Student: What is the target?

Tutor: A DUF4325 domain-containing protein from Paracoccus, possibly just one domain of it. The structures and outcomes we discuss all come from computation, not measurement.

Student: Here is the target: MVIHVKDHLSGCATNEDGEALLTLVDREIRDRGVAHVDFHGVIYVTTSFVNSAFLPLLDRMSFDEVKGRLKVTGALPQIADMVRRRMADTASRVAA

And the starting minibinder: GKSLIDQAIEKAEKALKKDPEEGKKVFKEKVIKPPAEKSKGNAVKVDIWSDEAEKYIEEMKKKHPMMFFLAKLLDQPLSLEEKIKKLKEEKKKQ

The predicted pose of the binder on its target:
């Protein structure tokens, strides 16, 4: 199933918004091995949202495994950059 | 037409005028959203982890640096008044 963010969330600004997305992502990874998140129509996200939606995946799998199990499409370039950088920076700190 | 930074300043000033007391508060999670109509159509169509996406994102940073500046600024834990000051400072550089 593709998780279209605009269909499941009222916003992408709060920790609560991110936790709601993480719940869906965790379910898809558990049930199907891969979660596909689509950001079509989303114009803005916050660091708080990204931190709560995606960073907890690094508590249970490597960054390489996250890249293989979490597919993200439809994101504006600045949003994609934020997600990529937050995950990579966090993964670097854990590996150190 | 108005530049992206001019549109952002107008939107921020309207929000401040509508609720001046809210504009003095620092809310990390309640920010001014960037102008929607100028940011559409540039979405990364492939998985963000791909090499294609990485190259596209770097190209877009060079072509449209203001999009990335605004996303970064609007996410900072600054008051609306402080964000307006930074937007105006950035405009003077142009």
């Amino acid at each position: 199933m593709v998780i279209h963010v605009k269909d499941h969330l009222s916003g992408c600004a709060t920790n609560e918004d991110g936790e709601a997305l993480l719940t869906l992502v965790d379910r898809e990874i558990r049930d199907r091995g891969v979660a596909h998140v689509d950001f079509h129509g989303v114009i803005y996200v916050t660091t708080s949202f990204v931190n709560s939606a995606f960073l907890p995946l690094l508590d249970r799998m490597s960054f390489d495994e996250v890249k293989g199990r979490l597919k993200v499409t439809g994101a504006l370039p600045q949003i994609a950059d934020m997600v990529r950088r937050r995950m990579a920076d966090t993964a670097s700190r854990v590996a150190a | 037409g108005k530049s992206l930074i001019d549109q952002a300043i107008e939107k921020a000033e309207k929000a401040l005028k509508k609720d001046p007391e809210e504009g003095k508060k620092v809310f990390k999670e309640k920010v001014i959203k960037p102008p929607a109509e100028k940011s559409k159509g540039n979405a990364v169509k492939v998985d963000i982890w791909s090499d294609e996406a990485e190259k596209y994102i770097e190209e877009m940073k060079k072509k449209h640096p203001m999009m990335f500046f605004l996303a970064k600024l609007l996410d900072q834990p600054l008051s609306l008044e402080e964000k307006i000051k930074k937007l105006k400072e950035e405009k003077k550089k142009q």

Where do they meet?

Tutor: Along the target's strand L70 to T73, the following loop and the helix P77 to M87, plus a patch around Y44. A binder loop follows the strand, with helices packed alongside.

Student: What does the binder mutation set P35L+K45E+A71F do?

Tutor: It gives a predicted gain and is carried forward. In helix 4, A71 touched target Q78; the larger F71 also reaches Y44, plausibly burying more surface. Loop residue E45 gains a hydrogen bond to target H40, while position 35 still has no steady contact. No single mutation can be credited.

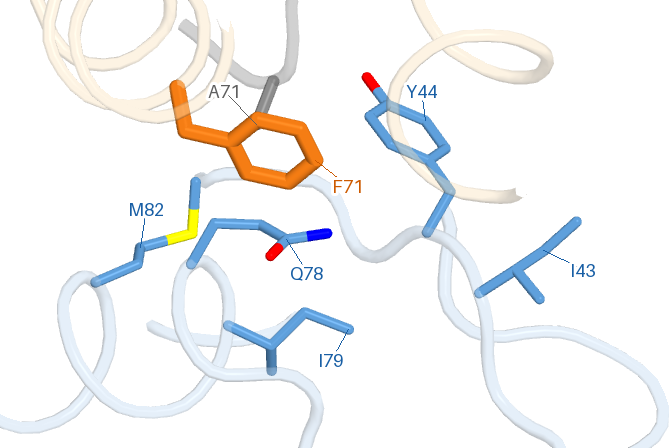
A71F near target Y44, Q78 and I79, with the old side chain gray, the new orange and target residues blue. Each close-up shows one of several predicted models, with close polar atoms joined by dashes; only those that persist from model to model count as bonds in the text.

Student: Building on that, I32V+F68I+K72R?

Tutor: The calculation disfavors it. In helix 4, F68 covered target P77, Q78 and D81, but I68 reaches only Q78. That lost packing may outweigh R72's new salt bridge to target D81, especially with R72 near the positive R85.

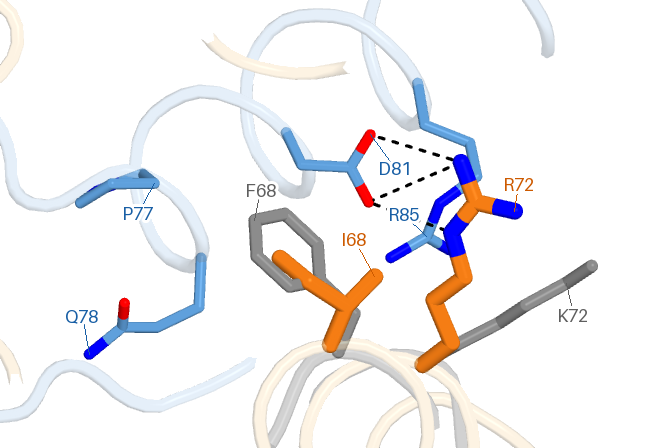
F68I and K72R beside target P77, Q78, D81 and R85.

Student: And I32A+E54R+F68M?

Tutor: No appreciable predicted change, so it is not kept. Binder A32 nearly loses target Y44, R54 gives up the salt bridge to R84, and M68 retains P77 and Q78 but not D81. The contacts don't explain why these losses cost so little.

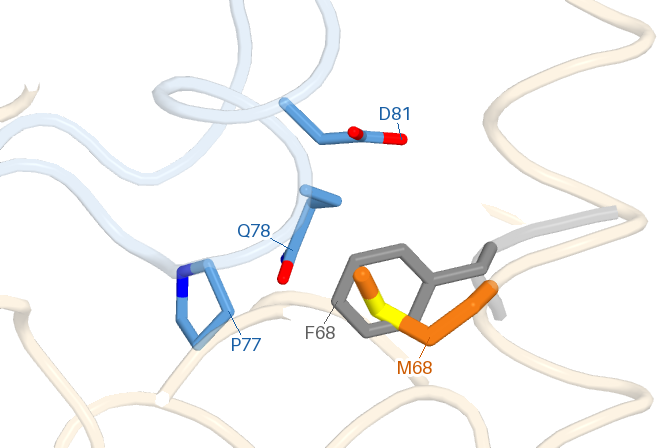
F68M against target P77, Q78 and D81.

Student: What about E37P+I57P+F68M?

Tutor: A large predicted loss, with no reliable bound arrangement. Binder I57 had rested on target A80 and D81. Both prolines fall in helices and cannot donate backbone hydrogen bonds, making them likelier culprits than the previously tolerated F68M.

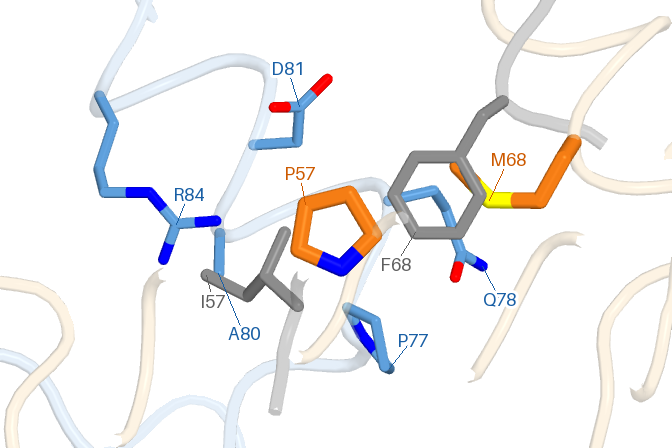
I57P and F68M near target P77, A80 and D81.

Student: How does E37A+D47Y fare?

Tutor: It is disfavored by the calculation. In the binder loop, D47 hydrogen-bonded to the backbone of target V72; the bulky Y47 bonds to K67's backbone instead. Binder E45 also loses target H40, so the loop may sit less well.

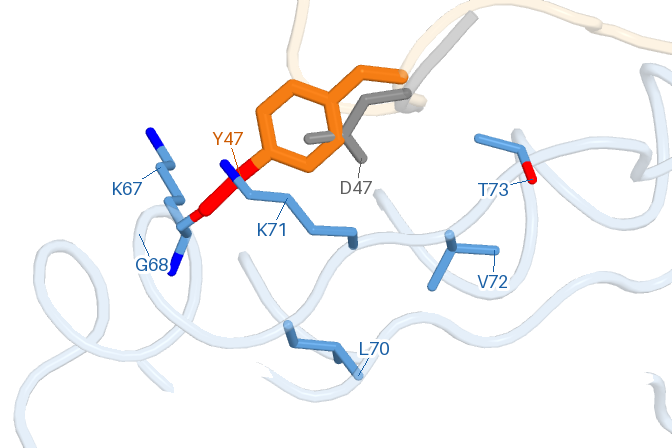
D47Y beside target K67, K71 and V72.

Student: Next, N42P+E45I+Y56D?

Tutor: That brings a predicted loss. Binder P42 leaves target P77, and I45 trades the H40 hydrogen bond for backbone bonds to G74 and A75, previously partners of binder V44. The loop appears to slip by one residue.

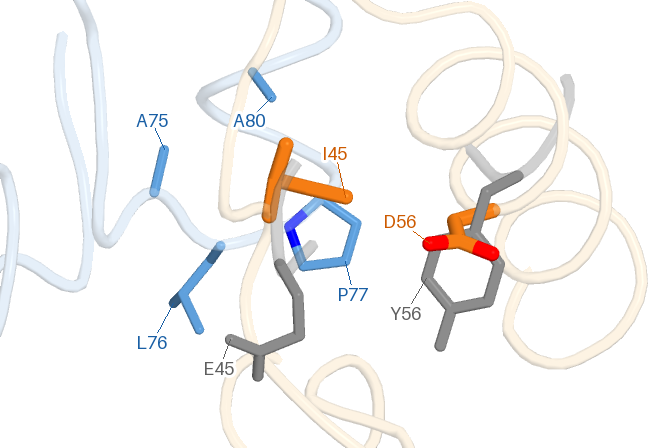
E45I and Y56D near target A75, P77 and A80, with the old binder laid onto the new pose.

Student: And K40Y+Y56F+F68N?

Tutor: The calculation disfavors this design. Binder Y40, in helix 2, gains contact with target G41 and L76. But the small, polar N68 replaces the ring's broad packing with a hydrogen bond to target Q78, probably a poor exchange.

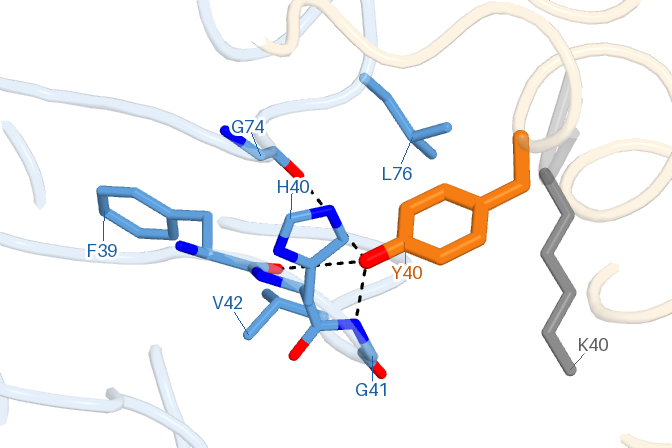
K40Y near target G41 and L76.

Student: What happens with N42P+V46S?

Tutor: A predicted loss. Binder P42 only grazes target P77, where N42 packed, while position 46 stays peripheral. Both designs with N42P lose ground, hinting that proline suits this loop position poorly, though neither isolates it.

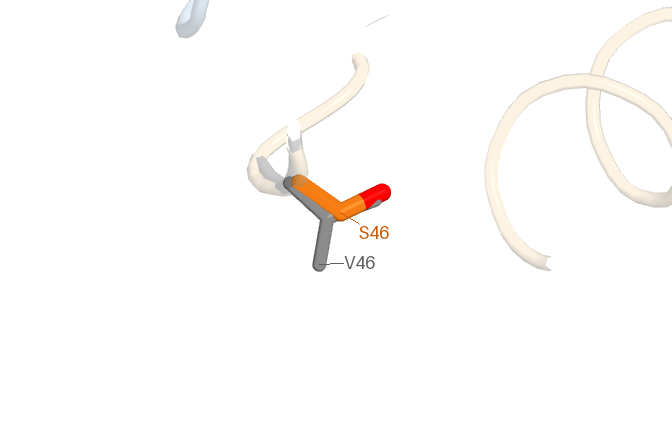
V46S, with no target residue close enough to be drawn.

Student: How about S39T+M67Q?

Tutor: It is favored by the calculation and becomes the best design so far. In helix 2, T39 keeps serine's hydrogen bond to target Q78 and adds packing, presumably through its extra methyl. Binder Q67 touches that residue less than methionine did.

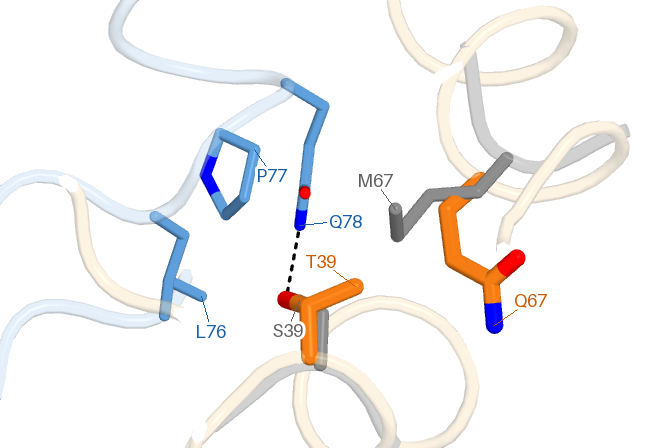
S39T and M67Q around target L76, P77 and Q78.

Student: From there, E45D+M60Y?

Tutor: The predicted loss is large. Locally, little changes: binder residue 45 skims target T73 and G74, and residue 60, in helix 3, still meets P77. However, binder T39 loses target Q78 and I32 loses Y44. Perhaps the bulky tyrosine displaces helix 2.

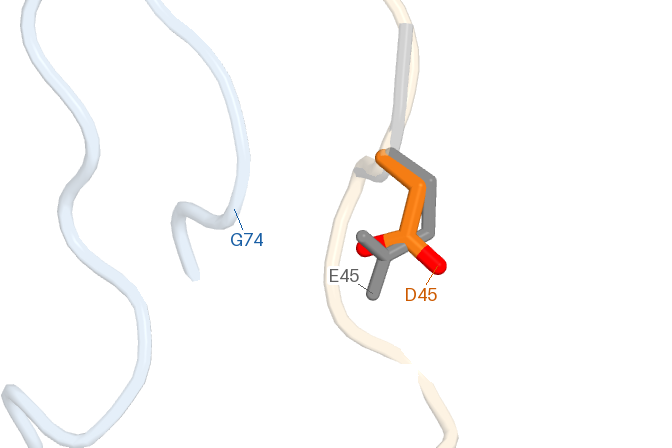
E45D beside target G74.

Student: And E37K+K40V+L74K?

Tutor: This one is disfavored by the calculation. Binder K37 now packs against target I43, and K74 reaches Y44 and the V45 backbone. Yet binder K28 and I32 lose target Y44, so the new contacts may come at the expense of better ones.

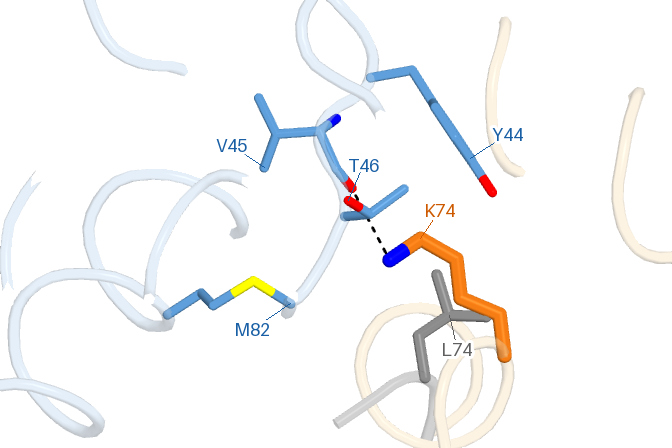
L74K near target Y44 and V45.

Student: What does K33M+V46P+D47N give?

Tutor: A predicted gain, and all three are carried forward. In helix 2, K33 touched target I43; the nonpolar M33 covers Y44 too, which suits that hydrophobic patch. Binder N47 preserves aspartate's contacts with target K71 and V72. P46 remains peripheral but might stiffen the loop. Their contributions cannot be separated.

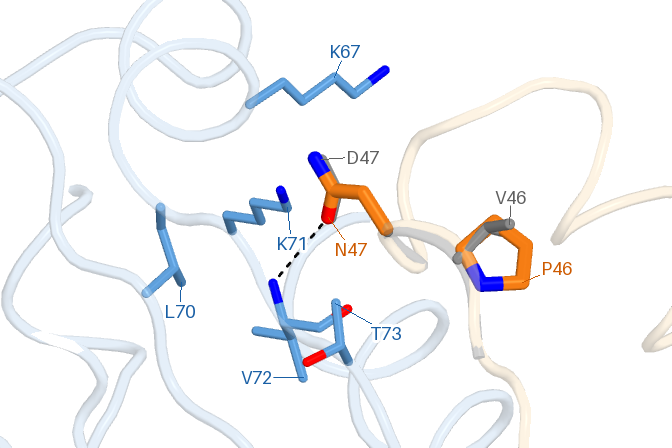
D47N and V46P along target K71, V72 and T73.

Student: Then N42Q+V44I?

Tutor: It is strongly disfavored by the calculation. Binder Q42 packs on target P77, and I44 keeps the backbone bonds to G74 and A75 but loses A80. Helix 2 sheds contacts with target I43 and Y44, suggesting that longer side chains here shift the fit.

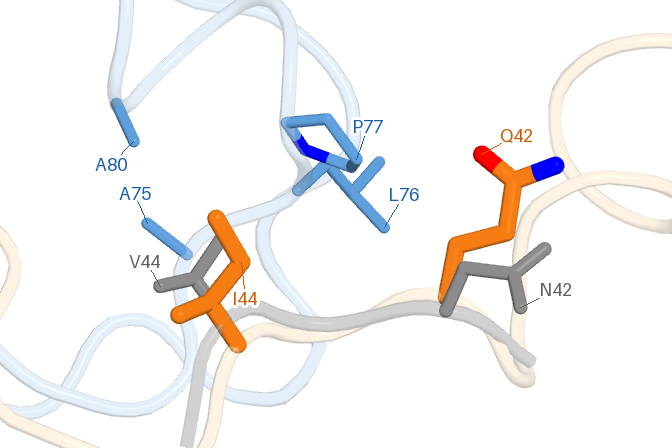
V44I and N42Q near target A75, P77 and A80.

Student: What of E37D+M60A+F68W?

Tutor: A large predicted loss. Binder A60 and W68 keep their predecessors' partners, so direct contacts explain little. Elsewhere, binder K61 loses its salt bridge to target D81, and M33 loses Y44, possibly because the resized side chains reseat the helices.

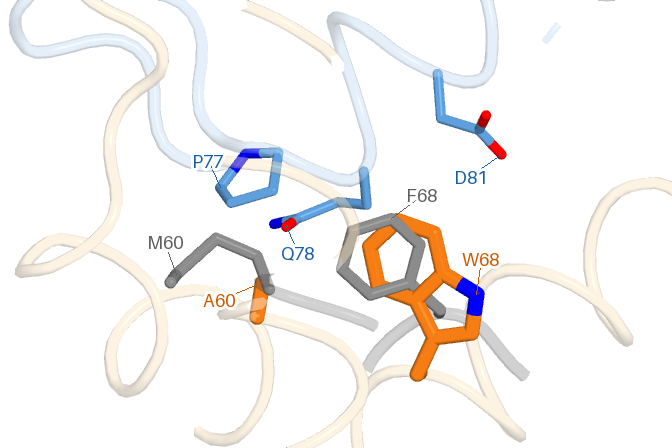
F68W and M60A around target P77, Q78 and D81.

Student: And E37V+Q67N+D75E?

Tutor: The prediction is essentially level, and the best design so far stays. Binder N67 adds a hydrogen bond to target Q78. In helix 4, E75 swaps aspartate's hydrogen bond to target T47 for packing on M82 and keeps the salt bridges to R85 and R86. Either acid seems workable.

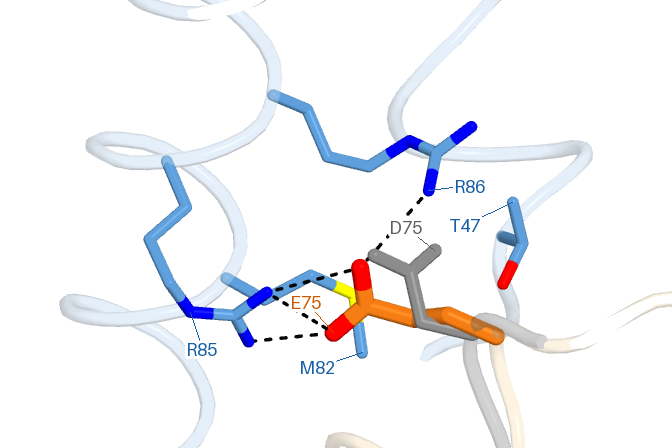
D75E among target T47, M82, R85 and R86.

Student: How does E37Q+K40R+F68Y do?

Tutor: The calculation strongly disfavors it. Binder Q37 and R40 both reach target I43, but Y68 hydrogen-bonds to D81 and abandons P77 and Q78. Its hydroxyl may draw the ring off its seat. Binder F71 also loses target I79.

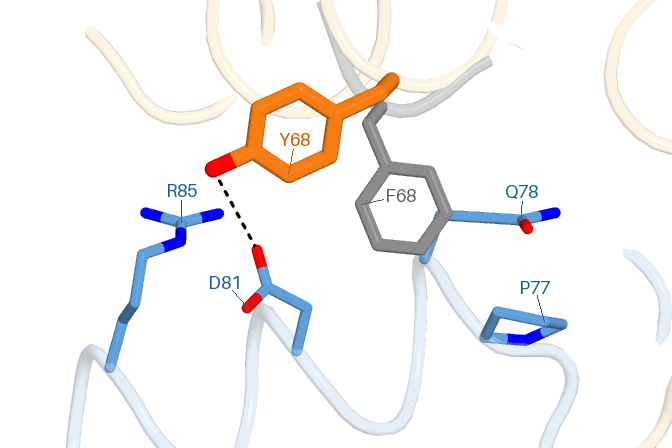
F68Y beside target P77, Q78 and D81.

Student: And Q67H+F68S+D75Y?

Tutor: It comes out as a predicted loss. Binder H67 and S68 make no lasting contact. Y75 packs on target Y44, T47 and M82 but, being uncharged, forfeits the salt bridges to R85 and R86. The new packing apparently cannot compensate.

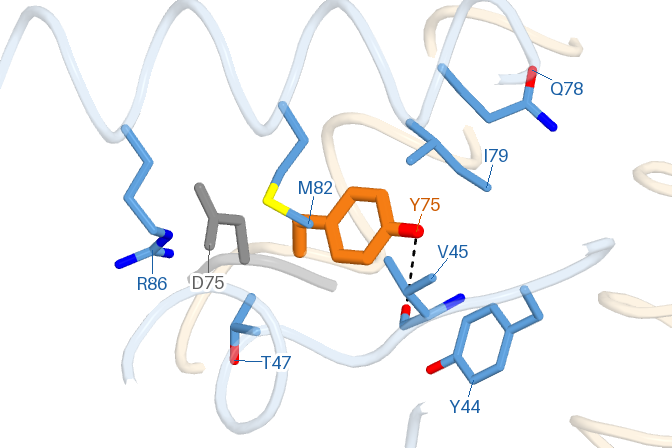
D75Y near target Y44, T47, M82 and R86.

Student: Which design is best overall?

Tutor: The one carrying K33M+P35L+S39T+K45E+V46P+D47N+M67Q+A71F, a large predicted gain over the start, with a confidently modelled interface: GKSLIDQAIEKAEKALKKDPEEGKKVFKEKVIMPLAEKTKGNAVEPNIWSDEAEKYIEEMKKKHPMQFFLFKLLDQPLSLEEKIKKLKEEKKKQ

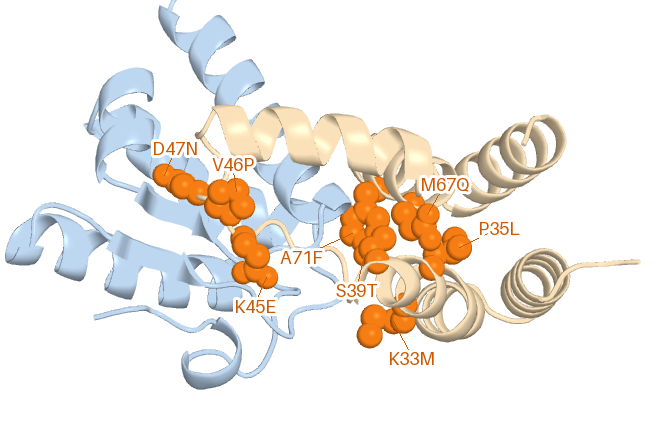
The final complex, target pale blue and binder pale orange, with side chains that differ from the start as orange spheres.

Student: So what does this target want from a binder?

Tutor: The predictions favor a loop whose V44 and I48 make backbone bonds to target G74, A75 and V72, with a compact polar residue at 47. Binder I48 and W49 supply hydrophobic bulk against target V83, F63 and M87, though neither was varied.

They also favor nonpolar cover for target I43 and Y44, from binder I32, M33 and F71, and packing around target P77 and Q78, from T39, M60 and F68. Binder K61 pairs with target D81, and an acid at 75 with R85 and R86; binder E54's salt bridge looks less essential.

Since mutations came in groups, the warnings are tentative: avoid prolines within helices or at 42, longer side chains at 42 and 44, tyrosine at 47, resizing M60, and replacing F68, where only methionine appears in a design without a predicted loss.